The target was a DUF4248 domain-containing protein from Larkinella terrae.

Target sequence: MVTTMKKQGPGFRKKVNLFEYDPNRIAFETAYKSFGRSHRQIARQEFCKIHGIQEHTFRAKLCGVQKTYEREAQWMQLFDPYTQAMA

Starting nanobody, numbered sequentially along the chain: EVQLVESGGGLVQPGGSLRLSCAASGRSFSTPHSGWFRQAPGKGRELVASIRSVGGRTYYPDSVEGRFTISRDNAKRMVYLQMNSLRAEDTAVYYCAAMVPDDESAPEIYWGQGTQVTVSS

Predicted starting complex, target first:
């Protein structure tokens, strides 16, 4: 892992993640954070299961280090962790 | 299967109103989490309203908040979008979407065919 030395003093800039302002990431994060804390866990676990990804990848998508695709944002926007499966 | 069919689109002047309807048919299911998306030419689909299956909590992005209202009639298996104070930028194909539970698999997103809304002088 490469250690990044951050400059101190005037002109210091915060590093911006590659996909921070991507509309899909914003939509994804907005939907996810609309859930209560325990329901976020349900949503995260189900998303990772269905999309075949690890939780560290989920976190990377959430913060914009990795790309969130349109279908993934739509899934989170339509997922209701308060819903029970139909019998 | 589940089918969603939108209706109510059309041509309307700026400042006007339209009410979109989404009828669900097919196999029986409990109330789904539903939403309306829109897609302008050359752009991706954008969520403009959603309503949760449990509790009926709604969400709207800033671009439509205060102008659009999603509602639902569970007995009729209908979802509605009331659009007021329409602007040229609201011109798009509007799609109804729902995430419907399945006993044997993960919930699936169902989409309607879309209904055109055109806001033009």
């Amino acid at each position: 892992m490469v250690t990044t030395m951050k400059k101190q003093g005037p002109g210091f800039r915060k590093k911006v993640n590659l996909f921070e302002y991507d509309p899909n990431r914003i939509a994804f994060e907005t939907a996810y954070k609309s859930f209560g804390r325990s329901h976020r866990q349900i949503a995260r676990q189900e998303f990772c299961k269905i999309h075949g990804i690890q939780e560290h990848t989920f976190r990377a998508k959430l913060c914009g280090v990795q790309k969130t695709y349109e279908r993934e944002a739509q899934w989170m926007q339509l997922f209701d962790p308060y819903t029970q499966a139909m019998a | 299967e589940v089918q969603l069919v939108e209706s109510g689109g059309g041509l309307v002047q700026p400042g006007g109103s339209l009410r979109l309807s989404c009828a669900a048919s097919g196999r029986s299911f409990s109330t789904p989490h539903s939403g309306w998306f829109r897609q302008a030419p050359g752009k991706g689909r954008e969520l403009v309203a959603s309503i949760r299956s449990v509790g009926g909590r709604t969400y709207y992005p800033d671009s439509v908040e205060g102008r659009f209202t999603i509602s639902r009639d569970n007995a009729k298996r209908m979802v509605y979008l009331q659009m007021n104070s329409l602007r040229a930028e609201d011109t798009a194909v509007y799609y109804c979407a729902a995430m419907v539970p399945d006993d044997e698999s993960a919930p699936e997103i169902y989409w309607g065919q879309g209904t055109q809304v055109t806001v033009s002088s």

All structures and binding effects described here were predicted, and none were measured.

Step 1 paired F29W with R52Y. The binder's Phe29, in CDR1, had no stable contact, while Arg52, in CDR2, lay against the target's Asp80 and Tyr82. The model indicated impaired binding. Trp29 stayed unengaged, Tyr52 added the target's Phe35 to the old contacts, and the binder's Ile109 lost the target's Trp75. Removing a positive charge near Asp80 may have hurt, but the swaps were not separated.

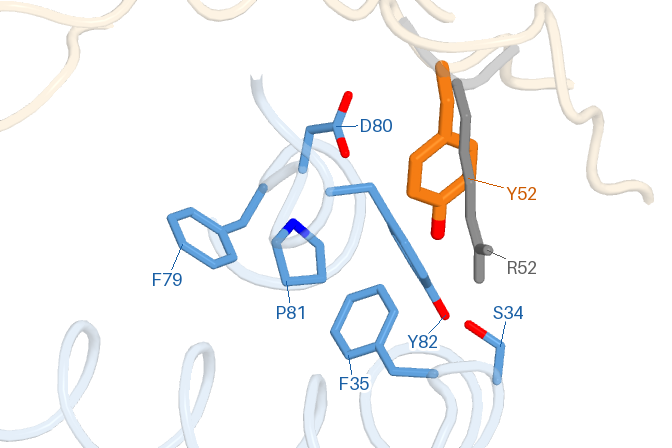
R52Y beside target Phe35, Asp80 and Tyr82, with the old side chain gray, the new one orange and target residues blue. Each close-up shows one of several predicted models, with close polar atoms joined by dashes; the description keeps to bonds found in a majority of the models.

Step 2 was M99A, in CDR3. The binder's Met99 rested on the target's Trp75, Leu78 and Phe79. Modelled with the target, the variant seemed a far weaker binder and could not be placed reliably. A methyl group probably could not cover the hydrophobic patch that the long, flexible methionine had spanned.

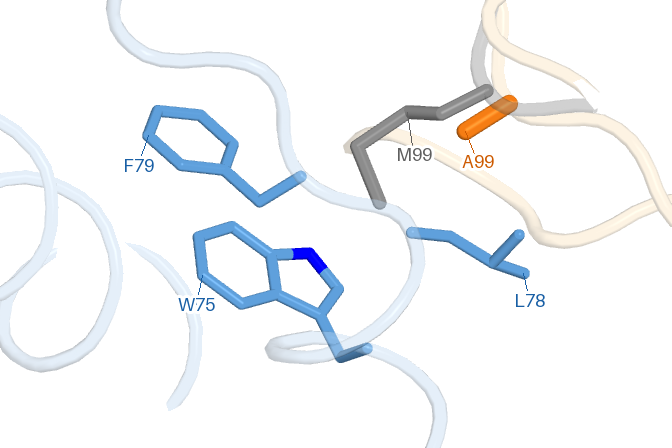
M99A with target Trp75, Leu78 and Phe79.

Step 3 combined V100I and A106V in CDR3. Val100 had no lasting contact, and Ala106 touched the target's Ile50. The parent, still the starting design, was predicted to remain the better binder. Ile100 found no partner, Val106 kept Ile50, and the binder's Pro107 joined it there, while Ile109 lost the target's Trp75. The added bulk may have nudged the loop out of its earlier fit.

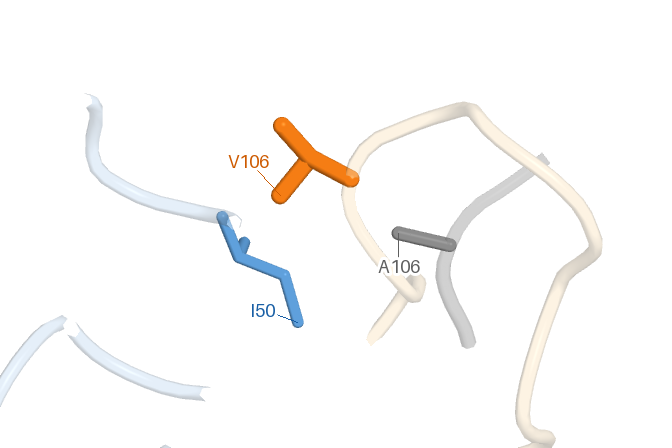
A106V near target Ile50, with the old binder overlaid on the new pose.

Step 4 made R52M and Y59R in CDR2, where Arg52 met the target's Asp80 and Tyr82, and Tyr59 met its Thr30. Predicted affinity declined sharply. The binder shifted, and Met52 kept only Asp80. Arg59 hydrogen-bonded to the target's Ser34 and Gln77 backbone, and the binder's His33 gained packing on target Phe79. These contacts apparently did not make up for the altered pose and the uncharged residue near Asp80.

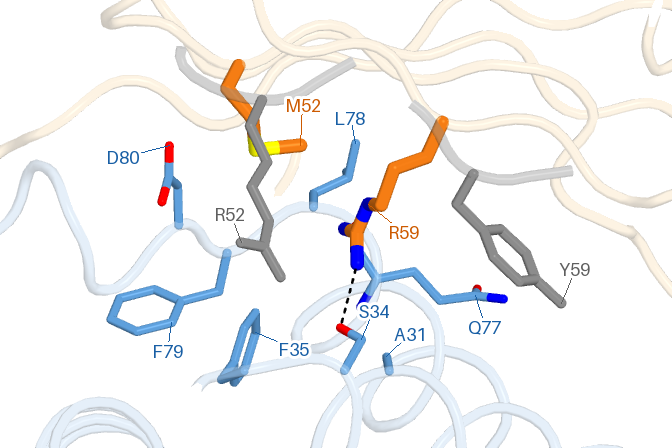
R52M and Y59R with target Ser34, Gln77 and Asp80.

Step 5 tried F29D, at a CDR1 position with no regular partner on the target. In the model, the variant behaved as the parent's equal. Asp29 was also unengaged, which probably explained why an acid could stand in for an aromatic ring.

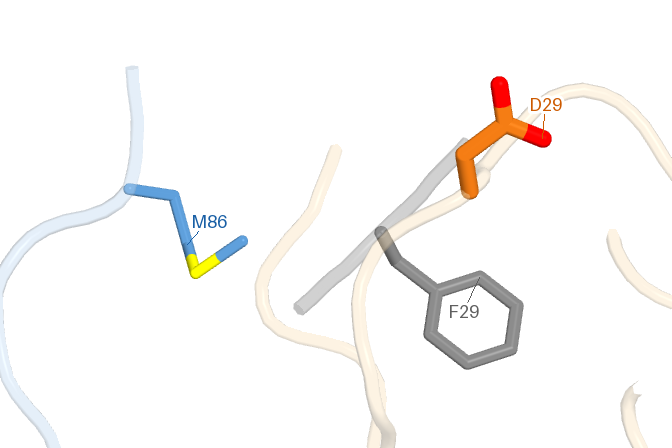
F29D with target Met86.

Step 6 was R27I, replacing another CDR1 residue that made no stable contact. The modelled complex suggested looser binding. Ile27 made none either, so the contacts did not account for the loss.

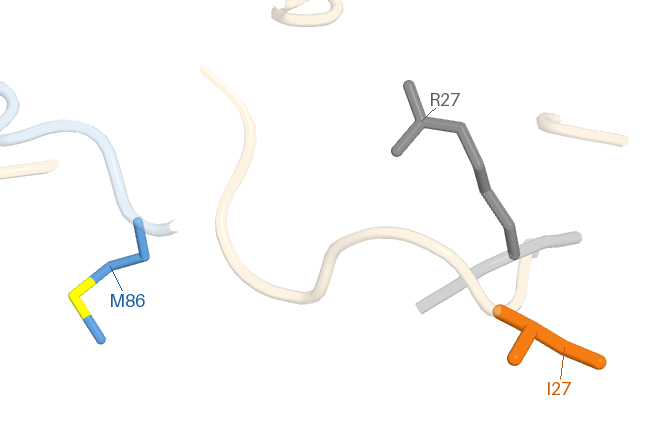
R27I with target Met86.

Step 7 put S30T and S34D into CDR1. The binder's Ser30 was off the interface, and its Ser34 only grazed the target's Leu78. The model pointed to severely impaired binding and gave no dependable pose. A carboxylate close to a hydrophobic leucine was a plausible cause, although Thr30 could not be cleared.

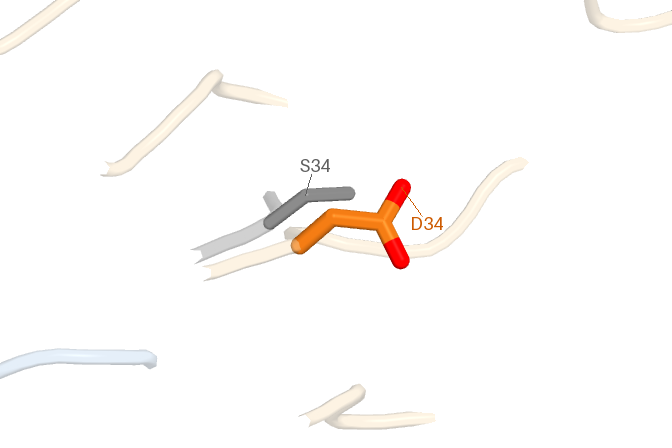
S34D, with no target residue near enough to draw.

Step 8 combined H33D and S34T. The binder's His33, in CDR1, hydrogen-bonded to the backbone of the target's Leu78 and Phe79 and packed against Leu78 and Asp80, while Ser34 brushed Leu78. As modelled, this variant seemed a much weaker binder, and its position on the target was uncertain. Asp33 would have faced an acid and backbone carbonyls with no hydrogen to donate, and the branched Thr34 may have added strain.

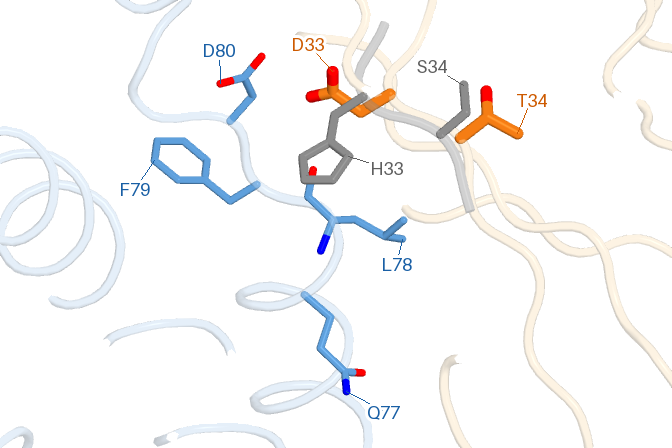
H33D and S34T with target Leu78, Phe79 and Asp80.

Step 9 was S105G, at a CDR3 serine with no persistent target contact. The variant was predicted to outperform the parent. Gly105 just reached the target's Met86, and contact with target Ile50 passed from the binder's Ala106 to Pro107. Glycine allows backbone angles that other residues resist, so it may have let the loop settle more comfortably. This design became the parent.

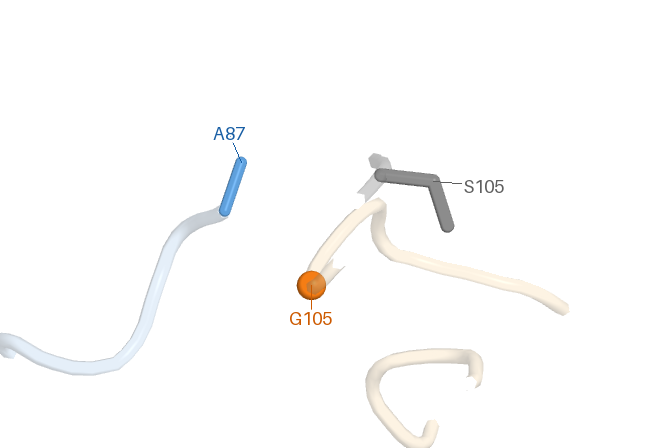
S105G with target Ala87.

Step 10 tried V54D in CDR2. In the new parent, Val54 made a backbone hydrogen bond to the target's Asp80 and leaned on its Tyr82 and Thr83. Computed affinity declined. Asp54 held no stable contact, and the binder's Ser53 also lost its backbone bond to Asp80. In this setting, with His33 nearby, the loop seemed unable to keep a second acid against Asp80.

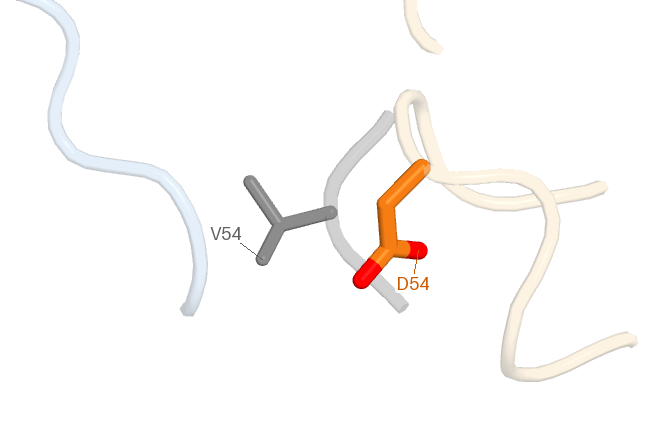
V54D, with the old binder overlaid on the new pose and no target residue near enough to draw.

Step 11 joined H33Q with G105S. His33 still bonded to the backbone of the target's Leu78 and Phe79 and packed on Leu78 and Asp80, while Gly105 skimmed its Met86. The variant behaved as a compromised binder in the model. Gln33 kept the packing without the hydrogen bonds, and Ser105 touched nothing consistently. Undoing step 9 could have been enough to cause the decline, so the effect of glutamine remained unclear.

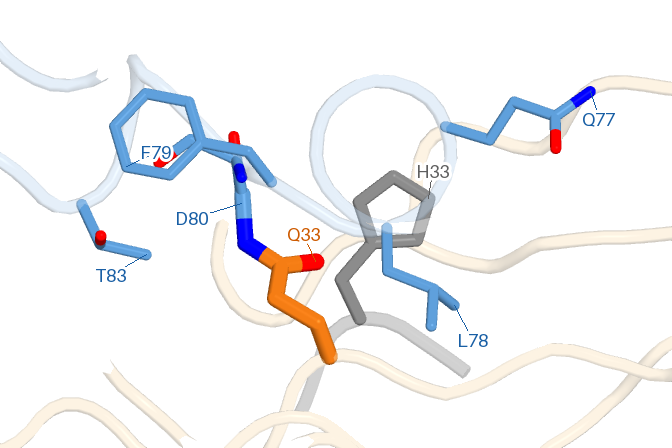
H33Q with target Leu78, Phe79 and Asp80.

Step 12 was D103E, at a CDR3 residue with no lasting target contact. The modelled complex suggested no appreciable change in binding. Glu103 also stayed clear of the target, where the same charge on a slightly longer side chain presumably mattered little.

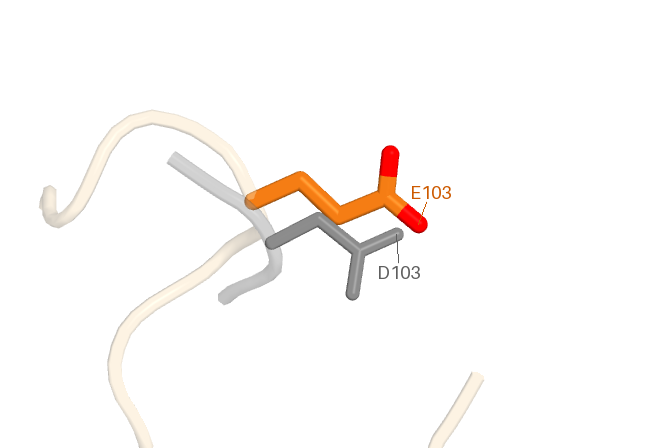
D103E, with no target residue near enough to draw.

Step 13 made H33F and A97W. His33 had its backbone bonds to the target's Leu78 and Phe79, along with its packing, and Ala97, at the base of CDR3, also touched Leu78. The model indicated greatly impaired binding, with no trustworthy pose. Two large rings aimed at the same leucine probably overcrowded the site, and phenylalanine could not supply the histidine's hydrogen bonds.

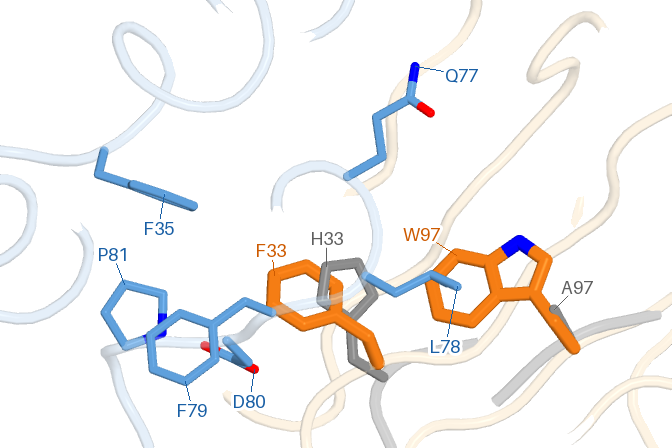
H33F and A97W near target Leu78, Phe79 and Asp80, with the variant overlaid on the earlier design's pose.

Step 14 paired G35K in CDR1 with Y59E in CDR2. The binder's Gly35 lightly touched the target's Leu78, and Tyr59 lightly touched its Thr30. The modelled variant seemed far weaker as a binder and lacked a convincing placement. The glycine may have been leaving room for Leu78 that a long, charged lysine took away, though Glu59 could have contributed.

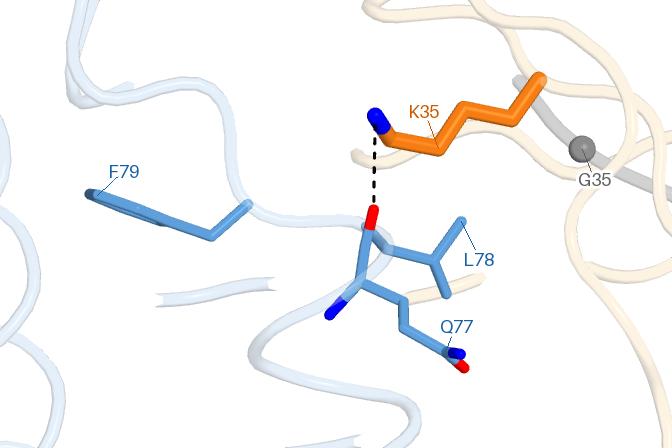
G35K with target Gln77, Leu78 and Phe79.

Step 15 combined H33T and V54D. His33 bonded to the backbone of the target's Leu78 and Phe79 and packed on Leu78 and Asp80, while Val54 engaged its Asp80, Tyr82 and Thr83. The prediction put the variant ahead of the parent. Thr33 packed only on Leu78, which the binder's Ala97 no longer touched. Asp54 kept the backbone bond to Asp80 and the contact with Tyr82, despite the two acids lying close together. V54D alone had fared worse on the same parent, so the smaller Thr33 may have let CDR2 seat differently, but H33T was not tried alone. Both swaps were carried into the new parent.

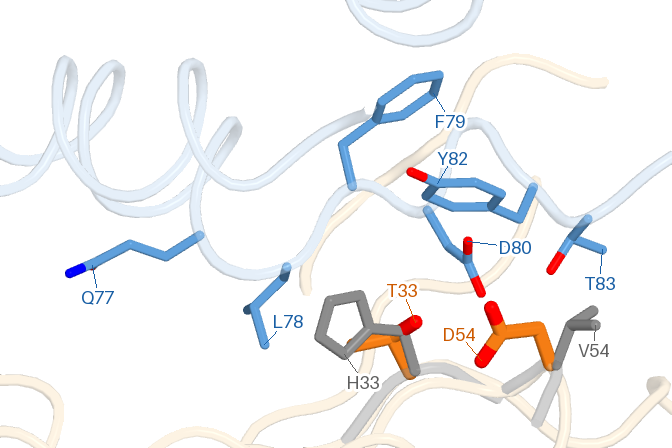
H33T and V54D with target Leu78, Asp80 and Tyr82.

Step 16 was R52K. The binder's Arg52 now rested against the target's Phe35 and Asp80. Predicted affinity held steady, and the parent was kept. Lys52 retained Asp80 and hydrogen-bonded to the backbone of target Gln77 and Phe79. The binder's Thr33 gained a bond to the Leu78 backbone, and its Arg57 formed a salt bridge with Asp80. The extra bonds brought no evident gain, and either long, positive side chain appeared to suit this spot.

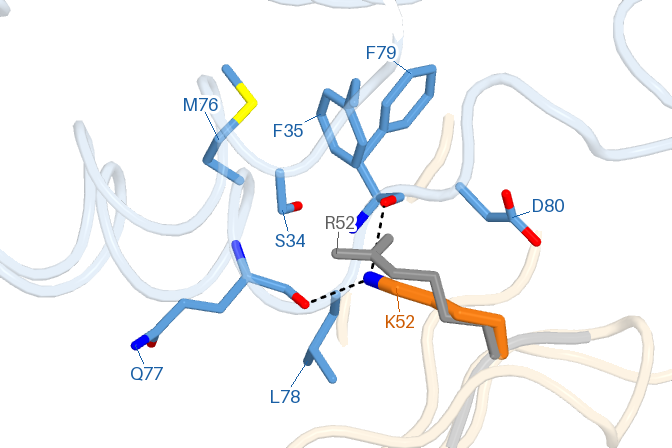
R52K with target Phe35, Gln77, Phe79 and Asp80.

Step 17 made T33W and P107F. Thr33 sat on the target's Leu78, and Pro107, in CDR3, on its Trp75. In the model, the variant behaved as a badly compromised binder. Trp33 touched Leu78 and Asp80, and the binder's Ala97 regained Leu78. Phe107 spread across the target's Glu46, Ile50, Trp75, Phe79 and Gln84, with a backbone hydrogen bond to Trp75. This wider contact did not explain the result; crowding at position 33 or the loss of proline's rigidity might have.

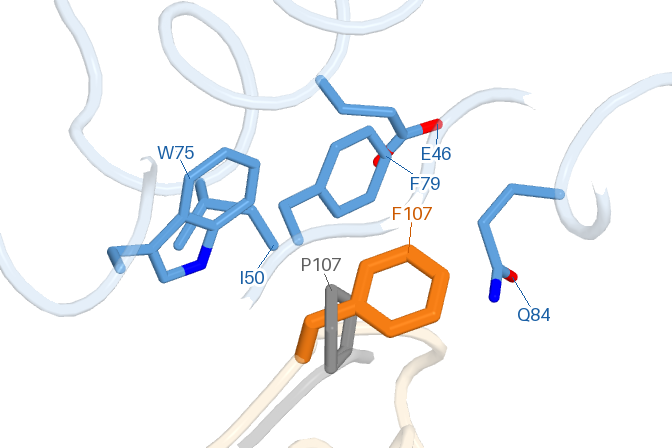
P107F with target Glu46, Ile50, Trp75, Phe79 and Gln84.

Step 18 tried P32V, at a CDR1 proline with no stable target contact. The modelled complex suggested that the swap loosened binding. Val32 made no contact either, so any effect was probably indirect, perhaps through the shape of the loop carrying Thr33.

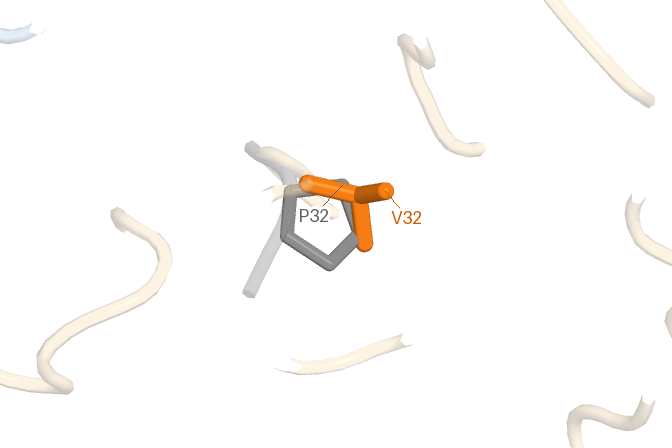
P32V, with no target residue near enough to draw.

Step 19 was M99N, again replacing the methionine that covered the target's Trp75, Leu78 and Phe79. The model indicated heavily impaired binding. Asn99 hydrogen-bonded to the Trp75 backbone and kept Leu78, but no longer packed on either aromatic ring. As with alanine, a shorter side chain seemed unable to replace the hydrophobic cover, even with a new hydrogen bond.

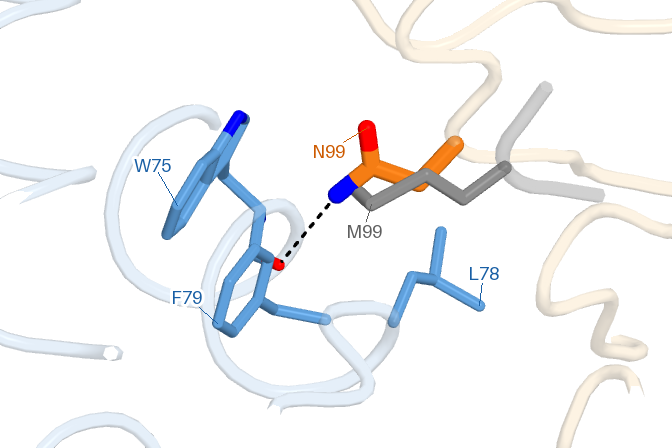
M99N with target Trp75, Leu78 and Phe79.

The best design was the one from step 15, carrying H33T, V54D and S105G. It was predicted to bind far better than the start, with moderate confidence in its interface.

Final sequence: EVQLVESGGGLVQPGGSLRLSCAASGRSFSTPTSGWFRQAPGKGRELVASIRSDGGRTYYPDSVEGRFTISRDNAKRMVYLQMNSLRAEDTAVYYCAAMVPDDEGAPEIYWGQGTQVTVSS

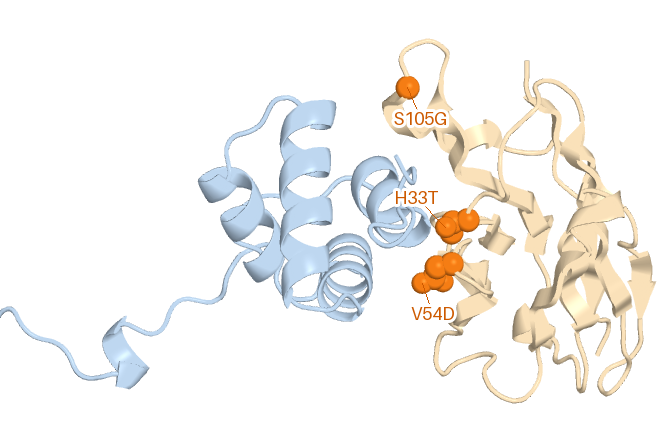
The final complex, with the target pale blue, the binder pale orange and the side chains that differ from the start as orange spheres.

The predictions favored a binder that covered the target's helical Gln74, Trp75 and Leu78, and the adjoining Phe79, with hydrophobic side chains. The binder's Met99 was the clearest requirement, as both shorter replacements fared much worse. Pro107, Ile109 and the framework's Phe37 and Trp111 completed that surface, while Leu47 met the target's Gln77 and the Arg45 backbone bonded to its Glu70. Of these supporting residues, only Pro107 was varied.

At the target's Asp80 loop, the predictions favored arginine or lysine at binder position 52, beside hydrogen bonds from Ser53 and the backbone of residue 54. Asp54 was favored only together with the compact Thr33. Away from the core, they favored glycine at 105 and keeping Arg27 and Pro32, while Asp29 and Glu103 were tolerated.

The main thing to avoid appeared to be bulk or charge around the target's Leu78. Every variant that put an aromatic ring or a charge in place of binder residue 33, 34, 35 or 97 was predicted to bind far worse, although each carried two swaps. Additional contacts alone were a poor guide to predicted binding.